# Side-chain changes in a nanobody against a DUF29 family protein

Our target was a DUF29 family protein from Cyanobacteriota, with this sequence: MSPTMMRQFWSLVEGIRANIPVALDDNSLEQWLLRQLRSEQALNYRETAIFSNYIHSRLPLIRELVQEC

Our starting binder was a nanobody of 125 residues: QVQLQESGGGLVQAGGSLRLSCTTSGFTSSRYTMSWFRQAPGEEREFVGAIQWILGSTSYADSVEGRFTISRDNAKNTFYLQMNSLKTEDTAVYYCARIRGMTSDYYRPDEYDVWGQGTQVTVSS

Here is the predicted structure of the unmutated complex.
């Protein structure tokens, strides 16, 4: 996971934060986030795997950020 | 217990088409990569193609790209390998295999933890 990829992902999360569907289970939320990322940029097979693993490991943090007041 | 079973192999003339199926059972997670490999007599297992659970993304070996297509039917717990424009060089035993999770090393047989028994494909000239 490169610094550029991390910046792309967290920039996406910040931009869509209010719309993130918190009711989804972890696998559905990961898939939803990846669909948003793919809508903004082309993802090849390798990049999809890298982002998928990163999101999976960061889901608790993502959920916490969405629930801030 | 996770199990994989290939079917659909047989004899086909060069230039023809064949569809292989891989029926899955015992999957308890939707996070996986499914792949097809093949092995000719005296050869090592050769990567054919892979499909991720996430987004249905696919990758293929150069030798089959444009001729082979992987797809899935989640309702039937089945993965398919559609083989078109078959060549005698495609003659092999075809295996389906699974990795739990996602990896960039999907070309490597050592990454796969579950394998099917294989189905023979023979392409005659």
């Amino acid at each position: 996971m490169s610094p550029t990829m991390m910046r792309q992902f967290w920039s996406l999360v910040e931009g869509i934060r209010a719309n993130i569907p918190v009711a989804l289970d972890d696998n559905s939320l990961e898939q939803w986030l990846l669909r948003q990322l793919r809508s903004e940029q082309a993802l090849n097979y390798r990049e999809t795997a890298i982002f998928s693993n990163y999101i999976h490991s960061r889901l608790p943090l993502i959920r916490e950020l969405v629930q801030e007041c | 217990q996770v199990q994989l079973q290939e079917s659909g192999g047989g004899l086909v003339q060069a230039g023809g088409s064949l569809r292989l199926s891989c029926t899955t059972s015992g999957f308890t997670s939707s996070r996986y990569t499914m792949s097809w490999f093949r092995q000719a007599p005296g050869e090592e297992r050769e990567f054919v193609g892979a499909i991720q659970w996430i987004l249905g993304s696919t990758s293929y070996a150069d030798s089959v790209e444009g001729r082979f297509t992987i797809s899935r039917d989640n309702a039937k717990n089945t993965f398919y390998l559609q083989m078109n424009s078959l060549k005698t060089e495609d003659t092999a035993v075809y295996y389906c295999a699974r990795i739990r999770g996602m990896t960039s090393d999907y070309y490597r047989p050592d990454e796969y933890d579950v394998w099917g028994q294989g189905t023979q494909v023979t392409v005659s000239s």

The site lay on the target's helices. The binder's CDR1 loop met a polar patch around target Asn27 and Glu30, CDR2 reached target Leu34 and Tyr45, and CDR3 lay against target Tyr45, Ala49 and Asn53. Residues are numbered sequentially along each chain, with no antibody scheme.

All structures and effects on binding came from computational prediction, and none was measured in a laboratory. Each trial was built on, and compared with, the best design so far, which we will call the parent.

## Trial 1: T33M

We begin in CDR1, where T33M lengthened a binder threonine that only grazed target Tyr45. The binder with T33M was predicted to underperform the parent. It could not be placed reliably on the target, perhaps because methionine needed more room than the position offered.

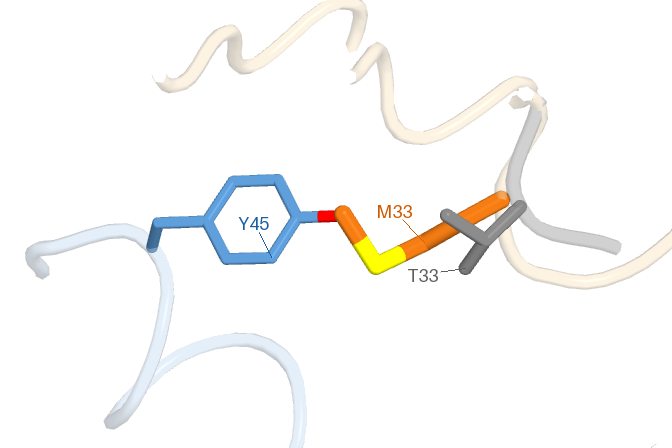
T33M near target Tyr45, overlaid on the parent's pose, with the old side chain gray, the new one orange and the target blue. Here and below, any dashes link polar atoms that lie close in one sampled model; some don't hold up in repeat predictions, and the text doesn't count them.

## Trial 2: I54V and Y107Q

I54V shortened a CDR2 residue resting against target Glu30, Gln31 and Leu34, while Y107Q replaced a CDR3 tyrosine with no lasting target contact. With both introduced, the computed verdict for binding was improvement, and this became the parent.

Val54 kept target Gln31 and Leu34, Gln107 had no regular partner, and the backbone of binder Leu55 gained a hydrogen bond to target Gln31. The smaller valine may have let the loop settle, although neither change was tested alone.

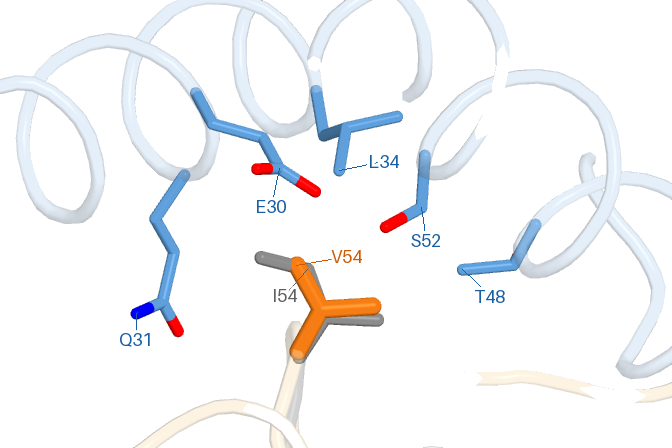
I54V with target Glu30, Gln31, Leu34, Thr48 and Ser52.

## Trial 3: R31A and M102Y

In CDR1, Arg31 formed a salt bridge with target Glu30, hydrogen-bonded to Ser52 and Asn53, and touched His56. In CDR3, Met102 lay on target Ala49, its backbone bonded to Asn53. The variant with R31A and M102Y was expected to bind far less tightly than the parent. No dependable complex emerged. Alanine could supply neither arginine's charge nor its side-chain hydrogen bonds, but either change might have been responsible.

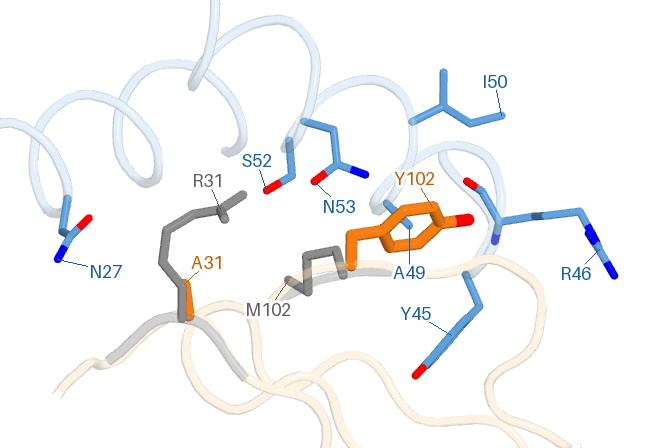
R31A and M102Y overlaid on the parent's pose, with target Asn27, Tyr45, Arg46, Ala49, Ile50, Ser52 and Asn53.

## Trial 4: M102Y

Now take M102Y alone, which put an aromatic ring where the binder's methionine had met target Ala49. By prediction, it probably impaired binding. The binding position was again uncertain, and a rigid ring may have fitted less well than a flexible chain. The loss was smaller than with the pair, suggesting that removing binder Arg31 had carried its own cost.

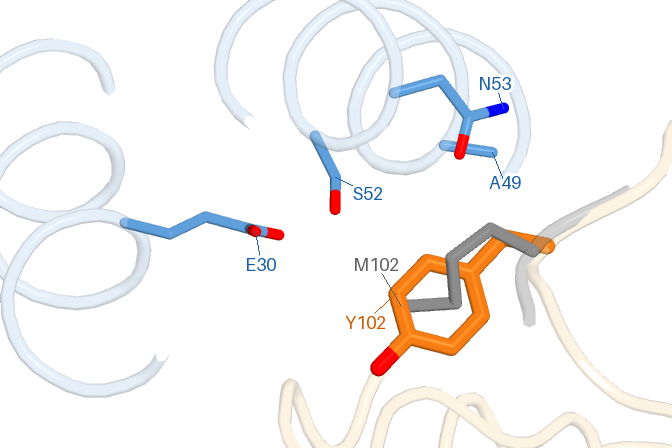
M102Y with target Glu30, Ala49, Ser52 and Asn53.

## Trial 5: S104I and Y106L

Further along CDR3, Ser104 brushed target Arg46, and Tyr106 leaned on target Tyr45. The binder with S104I and Y106L fell far short of the parent in predicted binding, and had no clear placement. Losing the contact between two aromatic rings was a plausible cause, as was crowding from isoleucine.

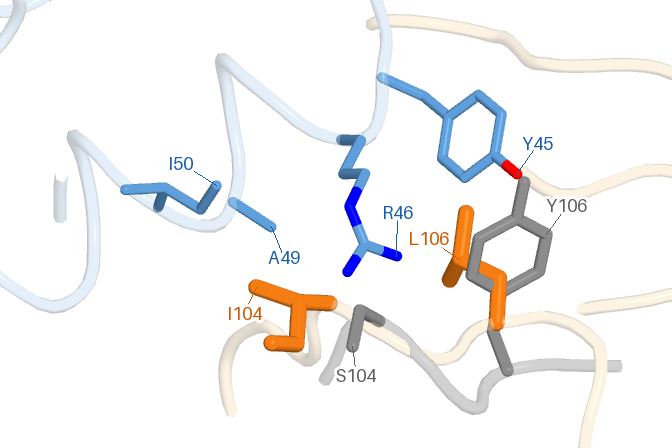
S104I and Y106L with target Tyr45, Arg46, Ala49 and Ile50.

## Trial 6: A50T

A50T enlarged a CDR2 alanine whose methyl group sat against target Tyr45. Once it was introduced, the modelled verdict was severe impairment. The new contacts could not be trusted, but threonine branches close to the backbone and may have taken space that the target's ring needed.

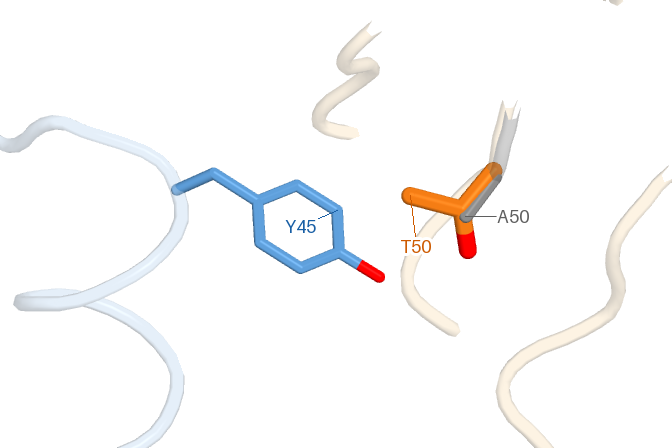
A50T overlaid on the parent's pose, with target Tyr45.

## Trial 7: Q107E

Q107E put a negative charge on CDR3, at a glutamine that had no consistent contact with the target. This variant was expected to bind more tightly than the parent, and it was carried forward.

Glu107 formed a salt bridge with target Arg46. Glutamine and glutamate are nearly the same shape, so charge was the likely reason. CDR2 adjusted too: the backbone of Trp53 bonded to target Gln31, and binder Val54 took over from Gln52 against target Thr48.

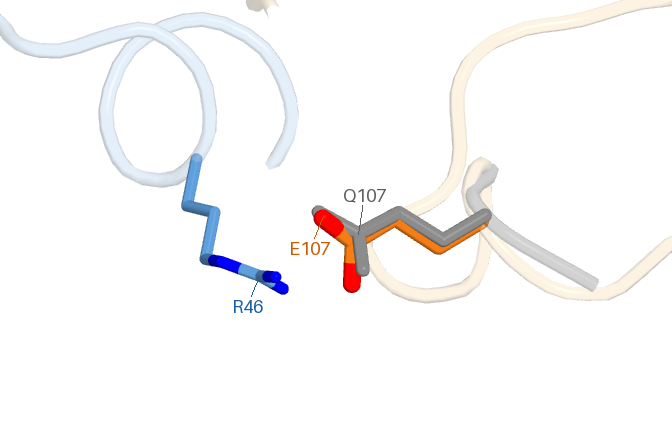
Q107E with target Arg46.

## Trial 8: Q52Y

Gln52 in CDR2 both lay against target Tyr45 and hydrogen-bonded to its backbone. Q52Y probably weakened binding, according to the prediction.

Tyr52 still touched target Tyr45 but bonded to target Gln31 instead, and the binder shifted. Its Thr33 gained a hydrogen bond to target Tyr45, while its Arg31 lost the salt bridge to target Glu30 and contact with His56. The new contacts apparently did not repay those given up.

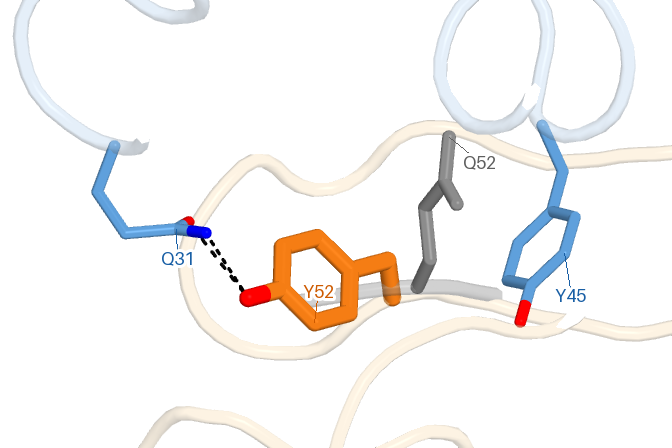
Q52Y with target Gln31 and Tyr45, the parent overlaid on the variant's pose.

## Trial 9: I51W

I51W placed a large ring system in CDR2, where isoleucine had made only glancing contact with target Tyr45. The binder with I51W was predicted to outbind the parent by a wide margin, and became the new parent. Yet Trp51 hardly touched that tyrosine either, so the contacts did not explain the gain. It may have supported the loop from within the nanobody.

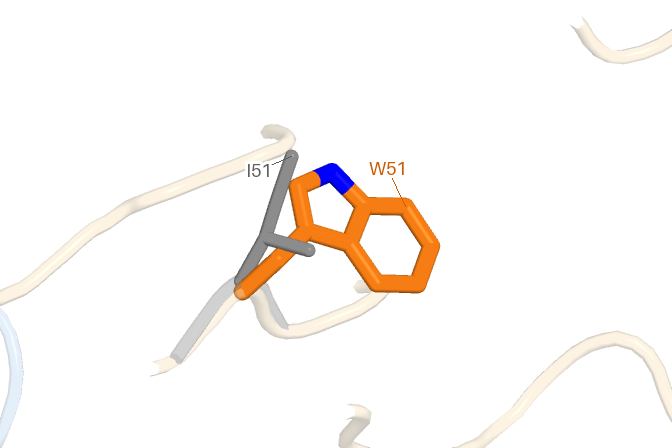
I51W, with no target residue near enough to draw.

## Trial 10: S57W and M102L

S57W enlarged a CDR2 serine lying against target Tyr45, and M102L put a branched side chain at the CDR3 position that met target Ala49 and Asn53. With these introduced, the computed verdict was a large impairment. No convincing arrangement was found. Tryptophan may have crowded the target's tyrosine, or leucine may have lacked methionine's reach.

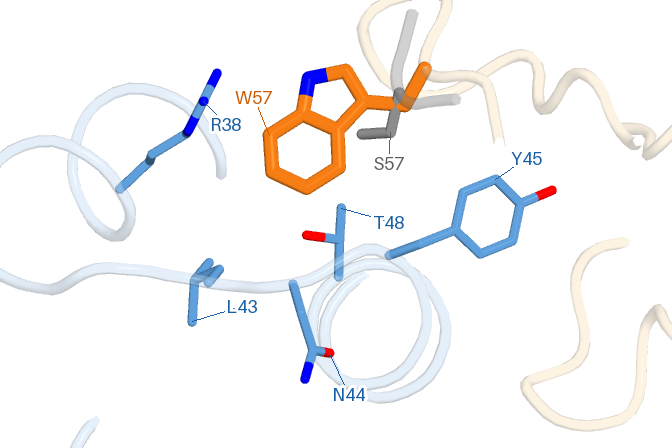
S57W with target Arg38, Leu43, Asn44, Tyr45 and Thr48.

## Trial 11: V54N

In the parent, Val54 of CDR2 nestled among target Leu34, Thr48 and Ser52. The V54N variant was expected to bind much less tightly. Its position on the target was unresolved. Isoleucine and valine had both been accommodated here, so the likely trouble was burying a polar amide against the target's leucine.

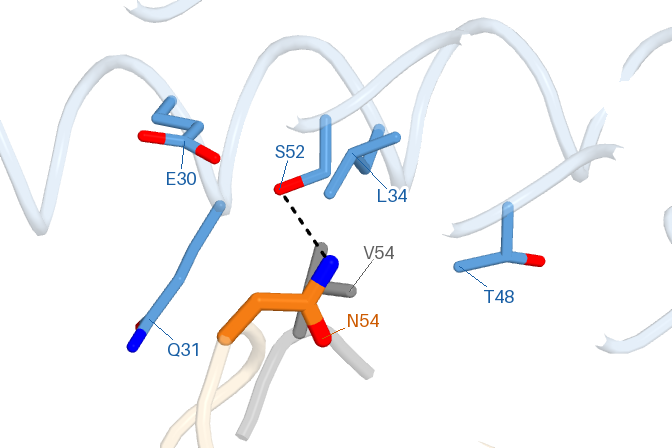
V54N with target Glu30, Gln31, Leu34, Thr48 and Ser52.

## Trial 12: L55Y

Next door in CDR2, Leu55 touched target Leu34, Arg35, Arg38 and Thr48, and its backbone bonded to Gln31. L55Y probably impaired binding greatly, as modelled. There was no reliable structure to inspect, but a long, flat tyrosine may not have fitted the space that leucine filled.

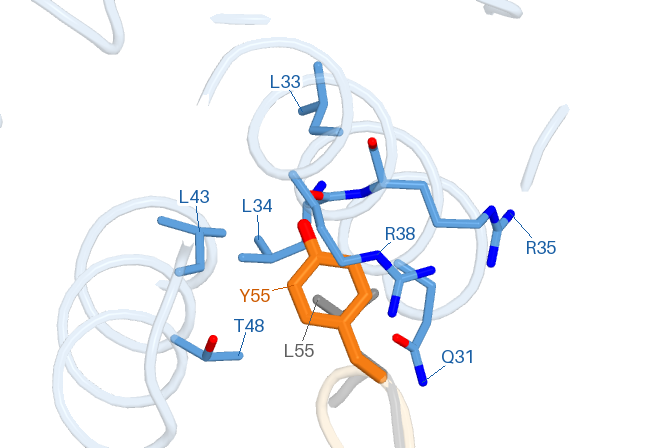
L55Y overlaid on the parent's pose, with target Gln31, Leu33, Leu34, Arg35, Arg38, Leu43 and Thr48.

## Trial 13: Q52Y and S59V

Here Q52Y came with S59V. Both original CDR2 residues touched target Tyr45, with Gln52 also bonding to its backbone. The binder with this pair was predicted to underperform the parent badly.

Both new side chains still met target Tyr45, but the backbone bond was gone, as was binder Ala50's contact with that residue. Binder Trp53 also lost its bond to target Gln31. New hydrogen bonds from binder Arg31 and Ser57 apparently did not compensate. Since the parent had changed since trial 8, we cannot assign the larger loss to S59V.

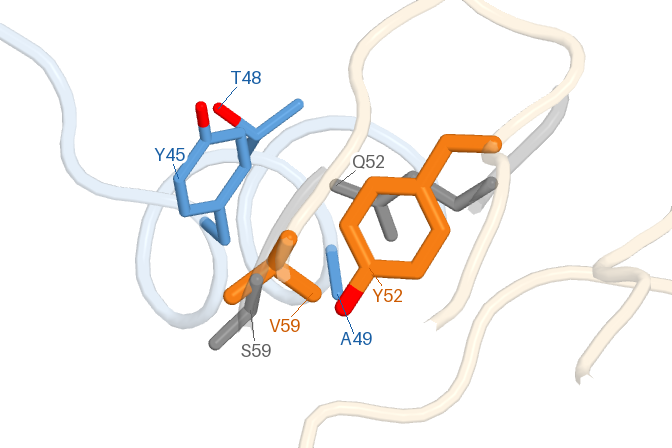
Q52Y and S59V with target Tyr45, Thr48 and Ala49.

## Trial 14: L55Q and Y106D

L55Q put an amide at the CDR2 position beside target Leu34, Arg35, Arg38 and Thr48. Y106D replaced the CDR3 ring that lay on target Tyr45 and Arg46 and hydrogen-bonded to the latter. With both in place, the predicted verdict was a steep loss of binding. The complex was poorly defined. Each change removed nonpolar surface, so either could have mattered.

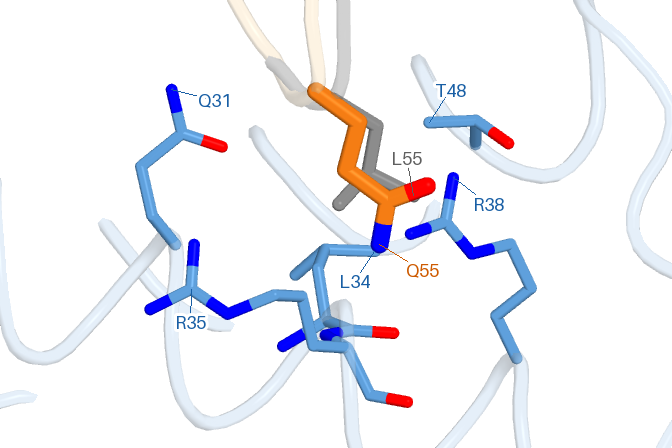
L55Q overlaid on the parent's pose, with target Gln31, Leu34, Arg35, Arg38 and Thr48.

## Trial 15: A50M and Q52N

A50M lengthened one CDR2 residue touching target Tyr45, while Q52N shortened the one bonded to that tyrosine's backbone. This variant was expected to hold the target far less tightly than the parent, and it found no trustworthy fit. Methionine may have been too large, as threonine had seemed to be, or asparagine too short to keep the bond.

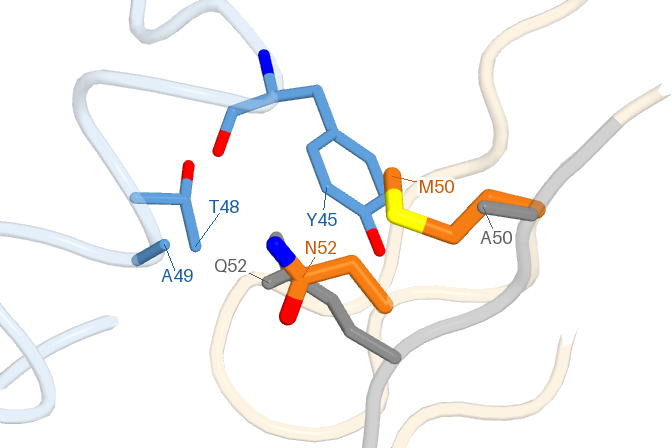
A50M and Q52N overlaid on the parent's pose, with target Tyr45, Thr48 and Ala49.

## Trial 16: L55E

Recall that binder Leu55 touched two target arginines, Arg35 and Arg38, along with Leu34 and Thr48. L55E brought a negative charge to that spot. By prediction, it probably did great harm to binding.

No credible complex was obtained. Leucine had presumably been using target Leu34 and the hydrocarbon stems of the arginines as a greasy surface. A nearby arginine, then, need not mean that a salt bridge is available.

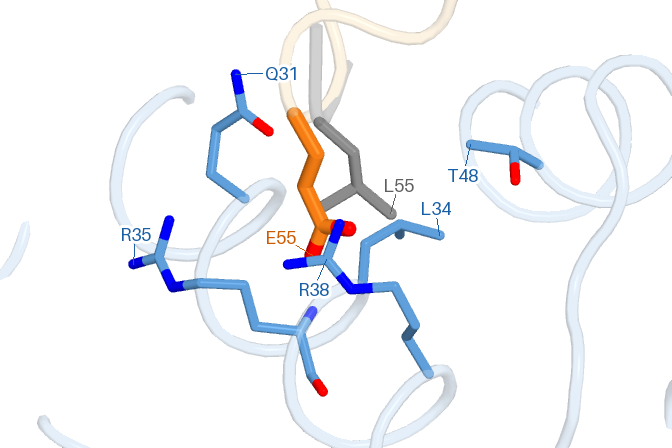
L55E overlaid on the parent's pose, with target Gln31, Leu34, Arg35, Arg38 and Thr48.

## Trial 17: L55E and E107F

L55E again replaced the binder leucine beside target Leu34 and Arg38, while E107F replaced the CDR3 glutamate paired with target Arg46. The binder with both was computed to trail far behind the parent, with no settled placement. Phenylalanine could not keep the salt bridge, but L55E alone had already been very costly, so the share due to E107F was unclear.

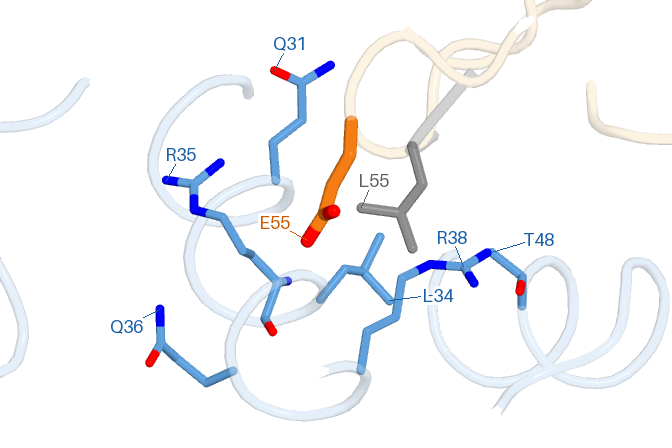
L55E with target Gln31, Leu34, Arg35, Gln36, Arg38 and Thr48.

## Trial 18: Q52F

Q52F put a nonpolar ring in place of the CDR2 amide that touched target Tyr45 and bonded to its backbone. When it was introduced, the modelled verdict was heavy impairment. Its contacts remained uncertain. Taken with the tyrosine and asparagine variants, this suggested that the position needed a hydrogen-bonding group at just glutamine's reach.

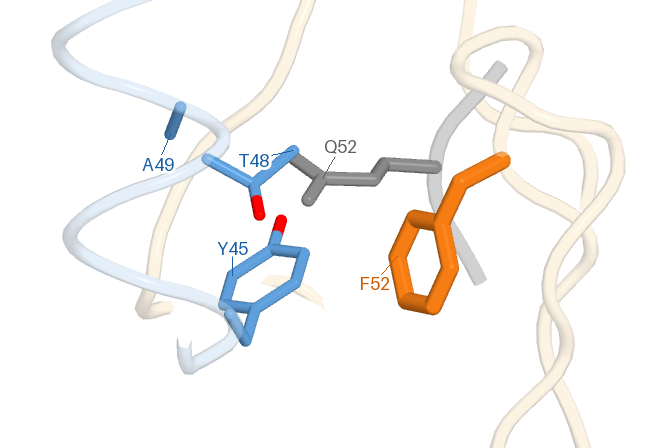
Q52F with target Tyr45, Thr48 and Ala49.

## Trial 19: S30G

S30G removed the side chain of a CDR1 serine that hydrogen-bonded to target Asn27. The variant was expected to bind about as well as the parent, which was retained. Gly30 only skimmed target Asn27, and binder Arg31 traded its contact there for a hydrogen bond to target Asn53. Either the serine's bond was worth little or the new one offset it.

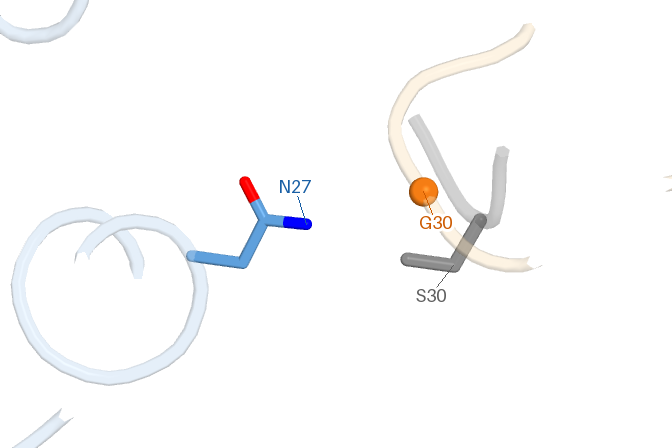
S30G with target Asn27.

## The design with I51W, I54V and Y107E

The best design overall was the one made in trial 9: QVQLQESGGGLVQAGGSLRLSCTTSGFTSSRYTMSWFRQAPGEEREFVGAWQWVLGSTSYADSVEGRFTISRDNAKNTFYLQMNSLKTEDTAVYYCARIRGMTSDYERPDEYDVWGQGTQVTVSS

It carried I51W, I54V and Y107E, the last reached by way of glutamine. It was predicted to bind far better than the starting nanobody, and its interface was modelled with confidence.

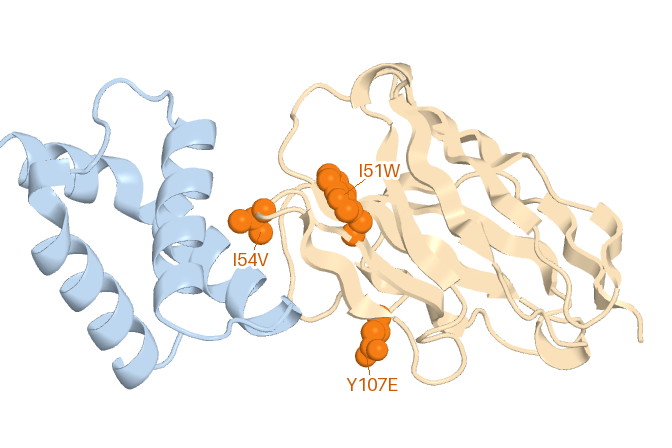
The whole final complex, with the target pale blue, the binder pale orange and the side chains that differ from the start as orange spheres.

So what did this target want from a binder? Around target Tyr45, the predictions favored a small Ala50 and a Gln52 able to reach the backbone. Small serines at binder positions 57 and 59 and an aromatic Tyr106 completed that surround, though these were changed only in pairs. Against target Leu34, they favored compact aliphatic side chains, Val54 and Leu55.

They also favored two charge pairs, binder Arg31 with target Glu30 and binder Glu107 with target Arg46, along with a flexible Met102 over target Ala49. Tryptophan was strongly preferred at binder position 51, for reasons the contacts did not reveal, while position 30 tolerated glycine.

The changes to avoid, by these predictions, were added bulk at binder positions 33 and 50, aromatic rings at 52, 55 and 102, and polar or charged side chains at 54 and 55, even with the target's arginines close by.